A nanobody against a DUF6922 domain-containing protein

The starting design is a 112-residue nanobody (VHH), modelled against a mostly helical surface of a DUF6922 domain-containing protein from the Microgenomates group.

Target sequence: MPAQLPAFMQSCLWSYDISKIDPQKDQYLIITQALSFGTQEQINWVVSHYSPDEIQKVVSHPQRGMWQRGALSKWLNNFGIMLDPLEYESAIRDLNPRLKLATAYLQRRGIL

Starting nanobody: EVQLVESGGGLVQAGGSLRLSCVASGITLSNGKSAWYRQPPGNERDWVATILGLFGVYADSVKGRFTVSRDNAKNTLYLQMNSLEPEDTATYYCWDYKSDIWGQGTLVTVSS

Co-folded model of the target and the binder:
């Protein structure tokens, strides 16, 4: 594991100065941002530098509001992971989280 | 006992294709990280491709020509090699991250 992220990782970590990011300590953030918003090259870097367990842990326990729907679905499918619908919908980046959570709850209950 | 057994190597003309197989026993390859490496005659072992779940990453020298894949029902890792060049001549090894086990290798010879 290099001491610093390569410069090309900056664009998927737009809110951060990557010279201040620790690739080991901040792995959860890095994996999330790259898999959700990254280019092919940024995803390749993550796949090459983190263990399968480290990557699967992030995908299995997605942070609230951190994921694009298409990206999260792709990586869940890649690992054959099934999430509770409420957990899944809570992870999706959205401007209206109350509606999103209510919809996931009703789907979980079989109402929708 | 954990084993990886490569097969599918042989003599092929430049521009030809080969499909290598790596059959795993004693472990399940699905959802994991596995790789292909190659050792050209008289040289060090070089990384060729990695698969994580269904996602493949490739060395620059083989991008666009080689495809790594896995058949979960057969617990088998594949390397499809197209547009082969004499520089691709090597013994090809599969490796599995979780078990840290190497296969015995399969020889690929590409003639001009």
């Amino acid at each position: 594991m290099p001491a610093q992220l390569p410069a090309f990782m900056q664009s998927c970590l737009w809110s951060y100065d990557i010279s201040k990011i620790d690739p080991q300590k901040d792995q959860y953030l890095i994996i999330t941002q790259a898999l959700s918003f990254g280019t092919q090259e940024q995803i390749n870097w993550v796949v090459s530098h983190y263990s399968p367990d480290e990557i699967q842990k992030v995908v299995s326990h997605p942070q609230r509001g951190m994921w694009q729907r298409g990206a999260l679905s792709k990586w869940l499918n890649n690992f054959g992971i099934m999430l509770d619908p409420l957990e899944y919908e809570s992870a999706i980046r959205d401007l209206n989280p109350r509606l999103k959570l209510a919809t996931a709850y009703l789907q979980r209950r079989g109402i929708l | 006992e954990v084993q990886l057994v490569e097969s599918g190597g042989g003599l092929v003309q430049a521009g030809g294709s080969l499909r290598l197989s790596c059959v795993a026993s004693g472990i399940t390859l699905s959802n994991g990280k596995s790789a292909w490496y190659r050792q050209p005659p008289g040289n060090e072992r070089d990384w060729v491709a990695t698969i994580l779940g269904l996602f493949g990453v490739y060395a620059d020298s083989v991008k666009g020509r080689f495809t790594v894949s896995r058949d979960n029902a057969k617990n088998t890792l594949y390397l499809q090699m197209n547009s082969l060049e004499p520089e691709d001549t090597a013994t090809y090894y599969c490796w599995d991250y979780k078990s840290d086990i190497w296969g015995q290798g399969t020889l690929v010879t590409v003639s001009s």

All structures and outcomes here, including the effect of each substitution, are computed rather than measured. Numbering is sequential along each chain and follows no antibody scheme.

The binder rests mainly on CDR2. Its L52 lies against target V47, P52, I55 and F79, with binder F55 and V57 covering the neighbouring surface. Binder L52, L54 and F55 also make backbone hydrogen bonds to target N78. N31 and K33 in CDR1 and Y97 in CDR3 complete the interface. Each design below is made from, and compared with, the best one so far, called the incumbent.

The first design is L54->K/F55->L. Besides their backbone bonds, L54 touches target N78, and F55 touches target I43, V47 and W75. The sequence containing this pair is predicted to bind more loosely. No reliable pose emerges, but leucine may cover the nonpolar patch less well than the ring.

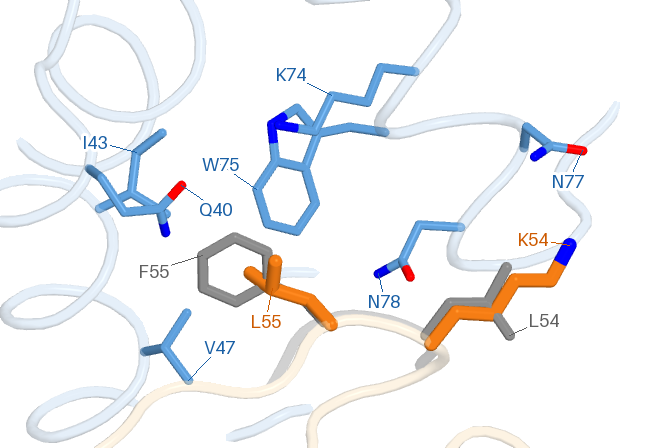
L54->K/F55->L near target I43, V47, W75 and N78, with old side chains in gray, new ones in orange and target residues in blue. Dashes in these pictures mark polar contacts in a single prediction; some don't hold up in repeat predictions, and the text doesn't count them.

N31->I/K33->W/L54->F/F55->H changes the same positions along with N31, which has a backbone bond to target Q56, and K33, which touches target P52 and hydrogen-bonds to the backbone of target V47 and Y50. Relative to the incumbent, the set seems to disfavor complex formation in the prediction. Its placement is uncertain, though tryptophan is unlikely to reproduce the bonds of lysine's flexible amine.

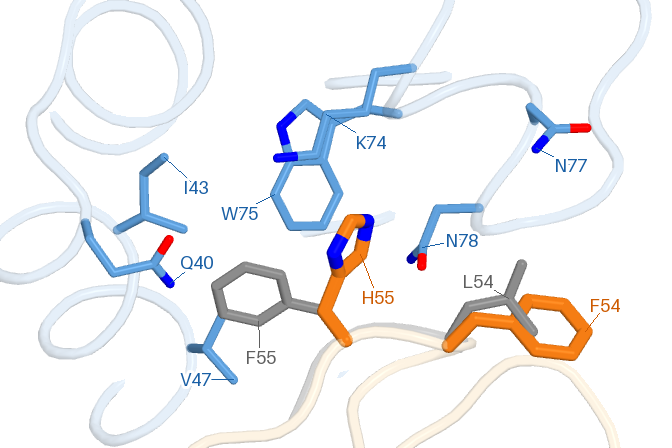
L54->F/F55->H laid onto the earlier design's pose, near target I43, V47, W75 and N78.

K33->Y/F55->L/G56->Y/V57->L again replaces K33 and F55, plus G56, which has no stable contact, and V57, which touches target N44 and V47. The variant is expected to bind far less avidly than the incumbent. It finds no dependable pose, perhaps because it removes lysine's amine while remodelling much of CDR2.

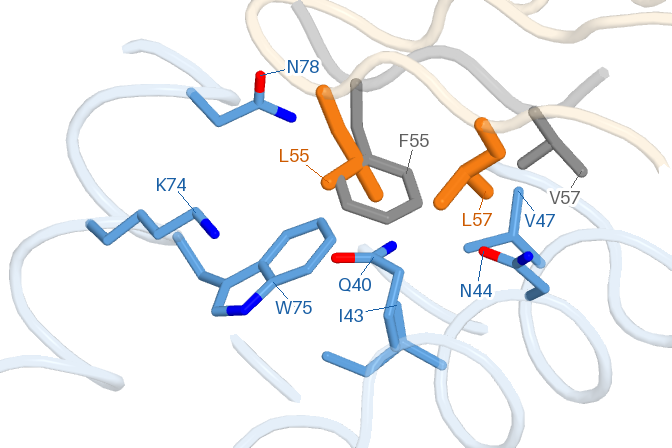
F55->L/V57->L near target I43, N44, V47 and W75.

N31->R/L52->F enlarges both the residue bonded to target Q56 and the leucine seated among target V47, P52, I55 and F79. Carrying it, the binder is impaired in predicted binding. The complex is poorly defined, so crowding by the ring is only one possible cause.

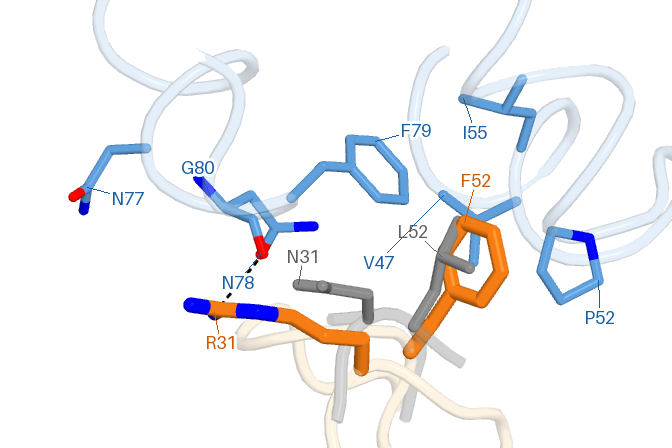
N31->R/L52->F near target V47, P52, I55 and F79.

F55->M/V57->F removes the ring lying on target I43, V47 and W75, and puts one where valine touches target N44 and V47. The pair seems to enhance predicted affinity greatly, and this design becomes the incumbent. F57 takes over target I43, V47 and W75, while M55 lies along target K74, W75 and N78 and keeps its backbone bond. Binder W47, in the framework, now touches target N44, and binder Y58 gains a backbone bond to it. Binder L52 trades target I55 for W75. The patch probably accepts a ring better from position 57, with flexible methionine filling in alongside, though neither substitution is tested alone.

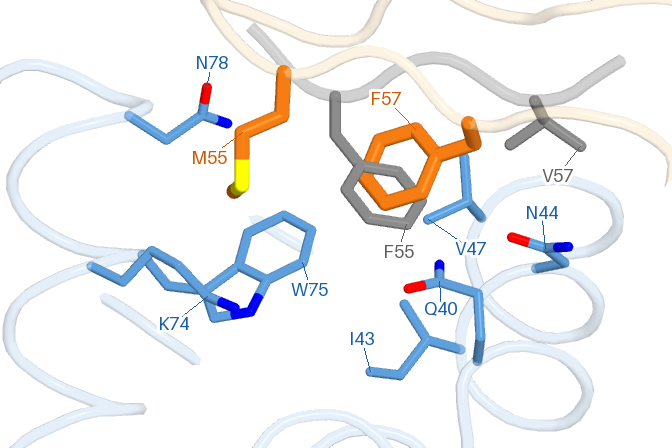
F55->M/V57->F near target I43, V47, K74, W75 and N78.

G32->L/G53->A gives side chains to two glycines, of which G32 has no lasting contact and G53 only grazes target N78. The variant is predicted to associate more readily and becomes the incumbent. L32 now rests on target P52, and A53 on target N78 and F79. Both may fill unused space, and replacing glycine may also steady the loops.

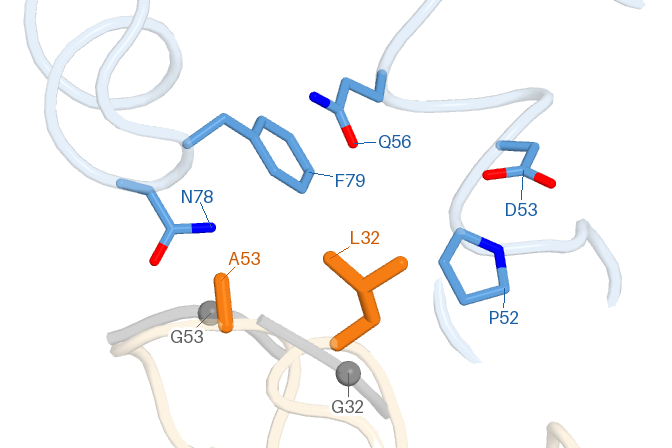
G32->L/G53->A near target P52, N78 and F79.

In T50->Y/L52->Y/L54->R/Y97->L, the outgoing T50 touches target V47, L52 sits in the central nonpolar cluster, L54 meets target N78, and Y97 covers target S51 and P52. This sequence is predicted to bind far more loosely. No clear pose results. Two tyrosines may be too bulky around target V47, although the other substitutions could also contribute.

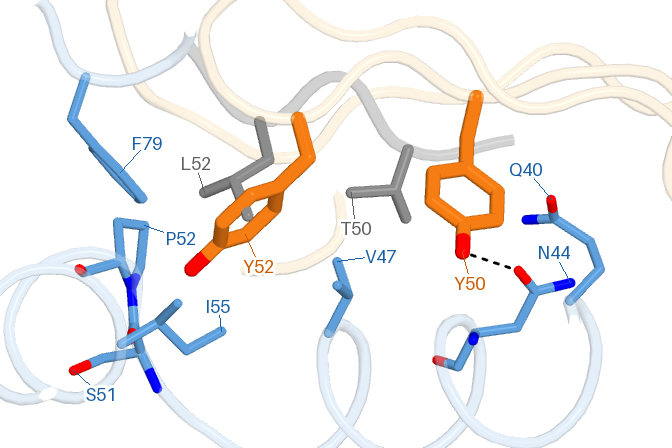
T50->Y/L52->Y near target N44, V47, P52 and F79.

L54->K/S99->T changes the leucine against target N78 and a CDR3 serine with no stable contact. Relative to the incumbent, it seems to leave modelled complex formation about the same, and it is not adopted. K54 keeps the contacts with target N78 and adds a hydrogen bond to the backbone of target N77, while T99 stays unengaged. The new bond may do little more than replace one with water.

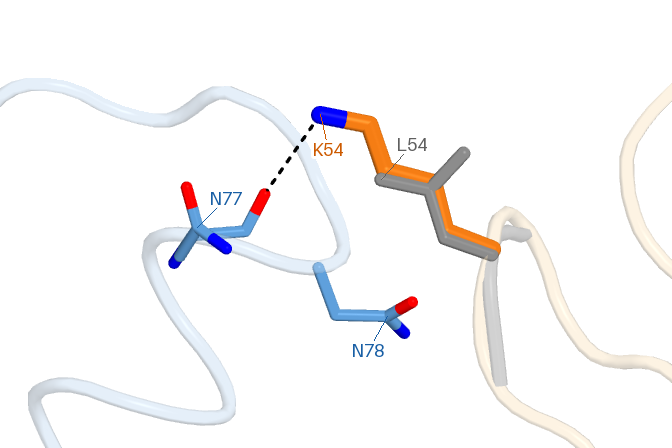
L54->K beside target N77 and N78.

S30->D/S34->L/L54->K/S99->T repeats that pair and replaces two CDR1 serines, neither in steady contact with the target. The variant is expected to bind more avidly than the incumbent, and all four substitutions are carried forward. K54 again bonds to target N77, but D30, L34 and T99 make no lasting contact. Comparison with the previous design points to D30, L34 or both, at least in this combination. Contacts do not explain the gain, which might come from the shape of CDR1.

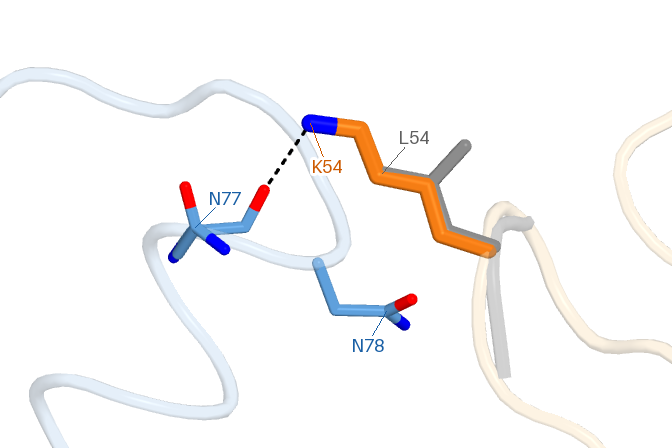
L54->K in this four-substitution design, beside target N77 and N78.

L52->Y/K54->L replaces the leucine on target V47, P52, W75 and F79, and reverts the lysine bonded to target N77. With this pair, the binder is severely impaired in predicted binding and has no trustworthy pose. Since leucine at 54 serves in earlier incumbents, tyrosine is the likelier cause, bringing bulk and a hydroxyl into a nonpolar site.

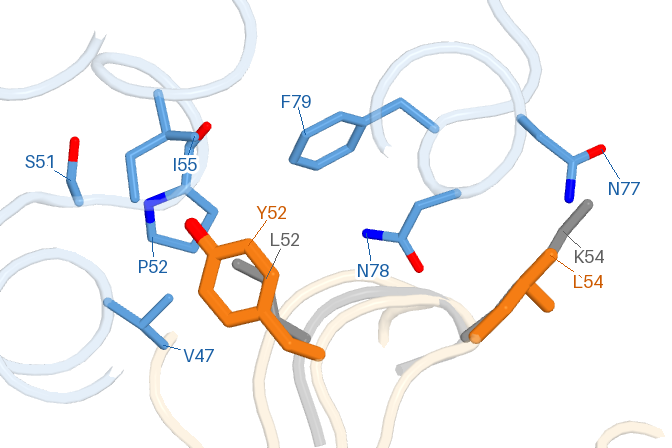
L52->Y/K54->L near target V47, P52, N77, N78 and F79.

L32->N/Y97->K changes two residues that rest on target P52, the tyrosine also touching target S51. It seems to diminish predicted affinity sharply. The binder's position is unresolved, but a small amide and a charged chain would plausibly cover the proline ring less well.

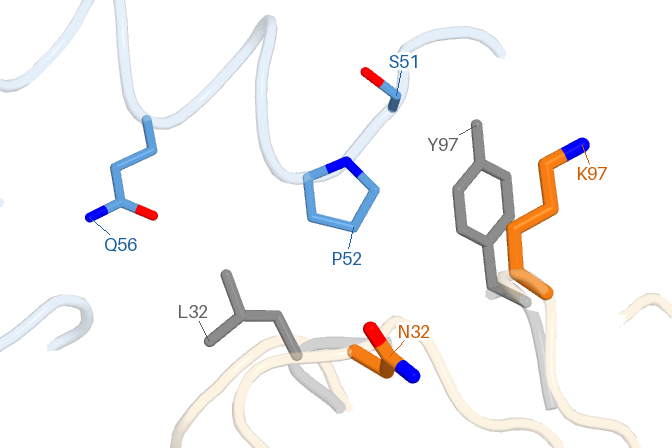
L32->N/Y97->K near target S51, P52 and Q56.

K33->L/F57->L replaces the lysine bonded to the backbone of target V47 and Y50, and the ring on target I43, V47 and W75. The variant is predicted to associate far less readily. L33 only touches target V47, and L57 shifts to target Q40, I43 and N44. Binder W47 and T50 gain hydrogen bonds to target N44, but binder Y58 loses its own, and binder L52 leaves target P52. The new contacts apparently cannot make up for the missing amine and ring.

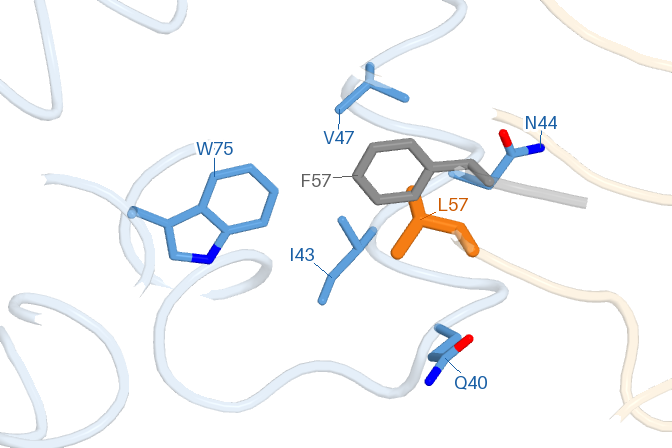
F57->L near target Q40, I43, N44, V47 and W75.

M55->V/F57->L shrinks the same ring along with the methionine lying on target K74, W75 and N78. The resulting sequence is computed to bind far more loosely. V55 no longer reaches target K74, and L57 retains only target V47. Binder K33 also loses its bond to target Y50, and binder L52 its contact with target W75. The shorter side chains probably leave this surface underfilled.

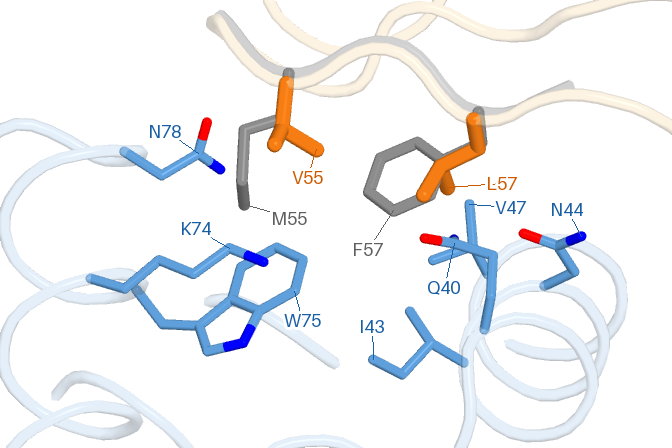
M55->V/F57->L near target I43, V47, K74, W75 and N78.

A53->G/Y58->F removes the methyl against target N78 and F79, and the hydroxyl of a tyrosine whose backbone bonds to target N44. Relative to the incumbent, it seems to strongly disfavor modelled complex formation. F58 keeps the backbone bond, but G53 hardly reaches target N78, binder K54 stops packing there, and binder L32 leaves target P52. This suggests that the methyl helps seat the loops, although a role for the hydroxyl is not excluded.

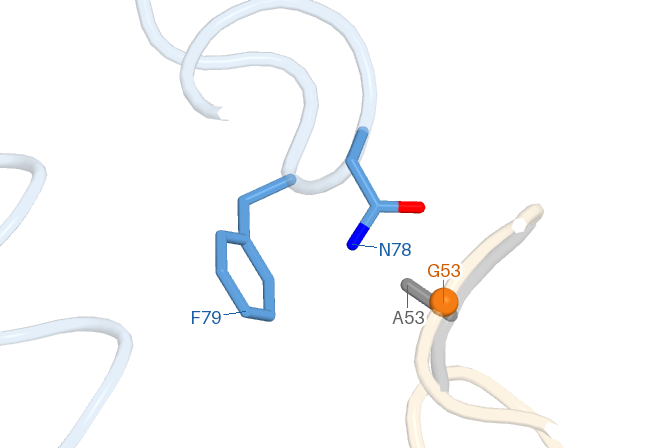
A53->G beside target N78 and F79.

L32->K/K33->R/L52->R/Y58->H changes three residues that meet at target P52, plus the tyrosine bonded to target N44. The variant is expected to bind far less avidly than the incumbent. No convincing pose is found, and burying arginine's charge in the nonpolar seat of L52 is one likely cost.

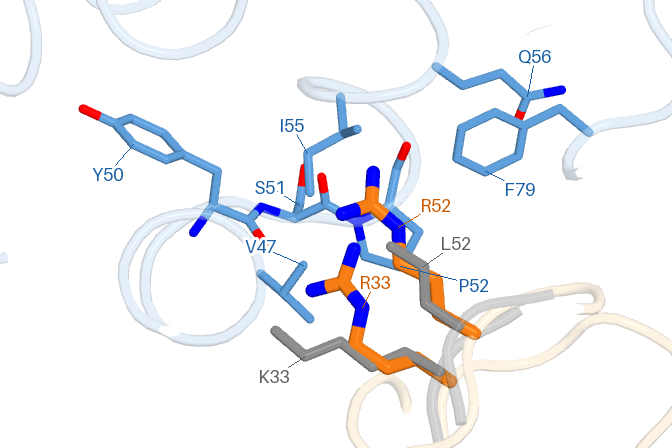
K33->R/L52->R laid onto the earlier design's pose, near target V47, Y50, P52 and F79.

L52->F/F57->M puts a ring in place of the leucine on target V47, P52, W75 and F79, and removes the ring on target I43, V47 and W75. Carrying both, the binder is greatly impaired in predicted binding. F52 keeps the leucine's contacts and adds target I55, but M57 touches only target V47. The bonds from binder K33 to target Y50 and from binder Y58 to target N44 disappear. The larger residue at 52 may prop the surfaces apart while methionine leaves its patch partly bare.

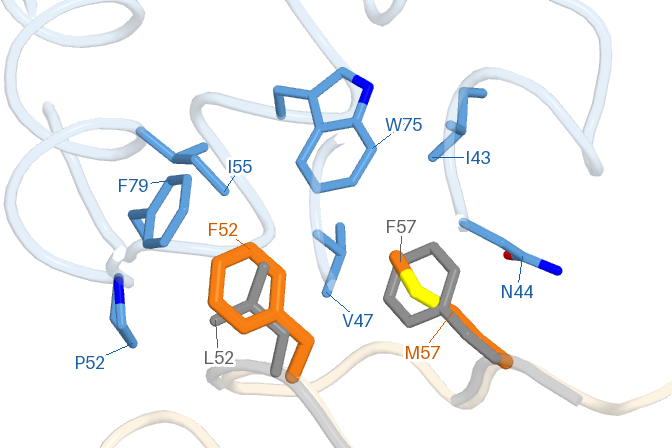
L52->F/F57->M near target I43, V47, P52, I55, W75 and F79.

A53->G/M55->L/F57->N/T99->S alters the CDR2 residues covering target I43, V47, K74, W75, N78 and F79, and reverts the unengaged T99. It seems to diminish predicted affinity greatly. There is no reliable pose to inspect, but losing the methyl and setting a polar amide against nonpolar surface both plausibly hurt.

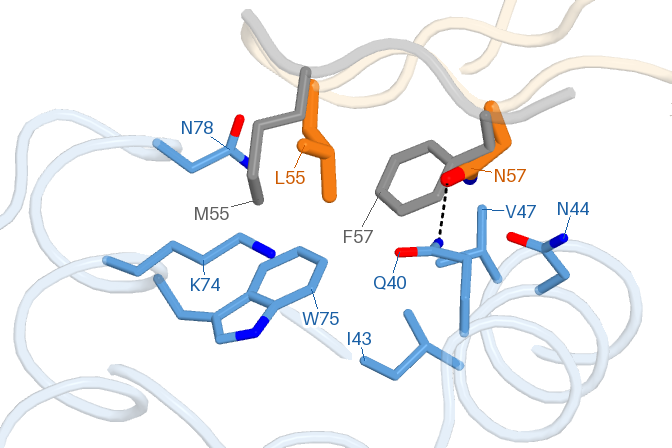
M55->L/F57->N near target I43, V47, K74, W75 and N78.

The best design overall carries S30->D/G32->L/S34->L/G53->A/L54->K/F55->M/V57->F/S99->T. It is predicted to bind far better than the start, and its interface is modelled with confidence.

Final nanobody: EVQLVESGGGLVQAGGSLRLSCVASGITLDNLKLAWYRQPPGNERDWVATILAKMGFYADSVKGRFTVSRDNAKNTLYLQMNSLEPEDTATYYCWDYKTDIWGQGTLVTVSS

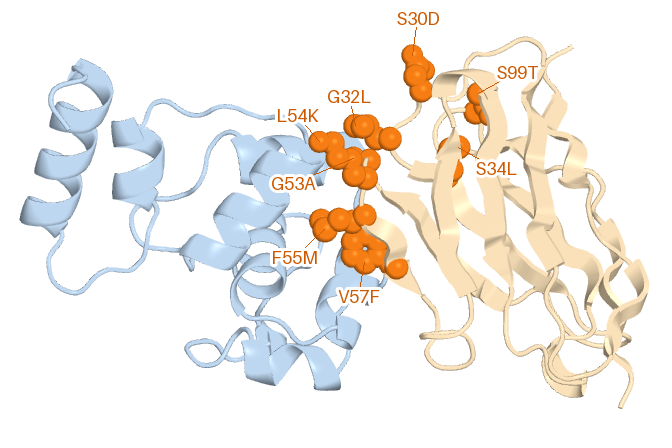
The whole final complex, with the target in pale blue, the binder in pale orange and the side chains that differ from the start as orange spheres.

Against this target, the predictions favor a closely fitted, largely nonpolar CDR2. They favor leucine at binder position 52 among target V47, P52, W75 and F79, and alanine at 53 against target N78 and F79. The largest gain comes from pairing phenylalanine at 57, over target I43, V47 and W75, with a long, flexible methionine at 55. Around this core, binder L32 and Y97 cover target P52, the amine of binder K33 bonds to the target backbone, and the CDR2 backbone bonds to target N78 and N44. Position 54 accepts leucine or lysine and position 99 serine or threonine, while the D30/L34 pair appears to help indirectly.

The designs predicted to fare worse put aromatic or charged residues at binder position 52, replace K33, give up the ring at 57, return 53 to glycine, or make the cover on target P52 more polar. All of these changes come with other substitutions, so they are patterns to avoid rather than individually established faults.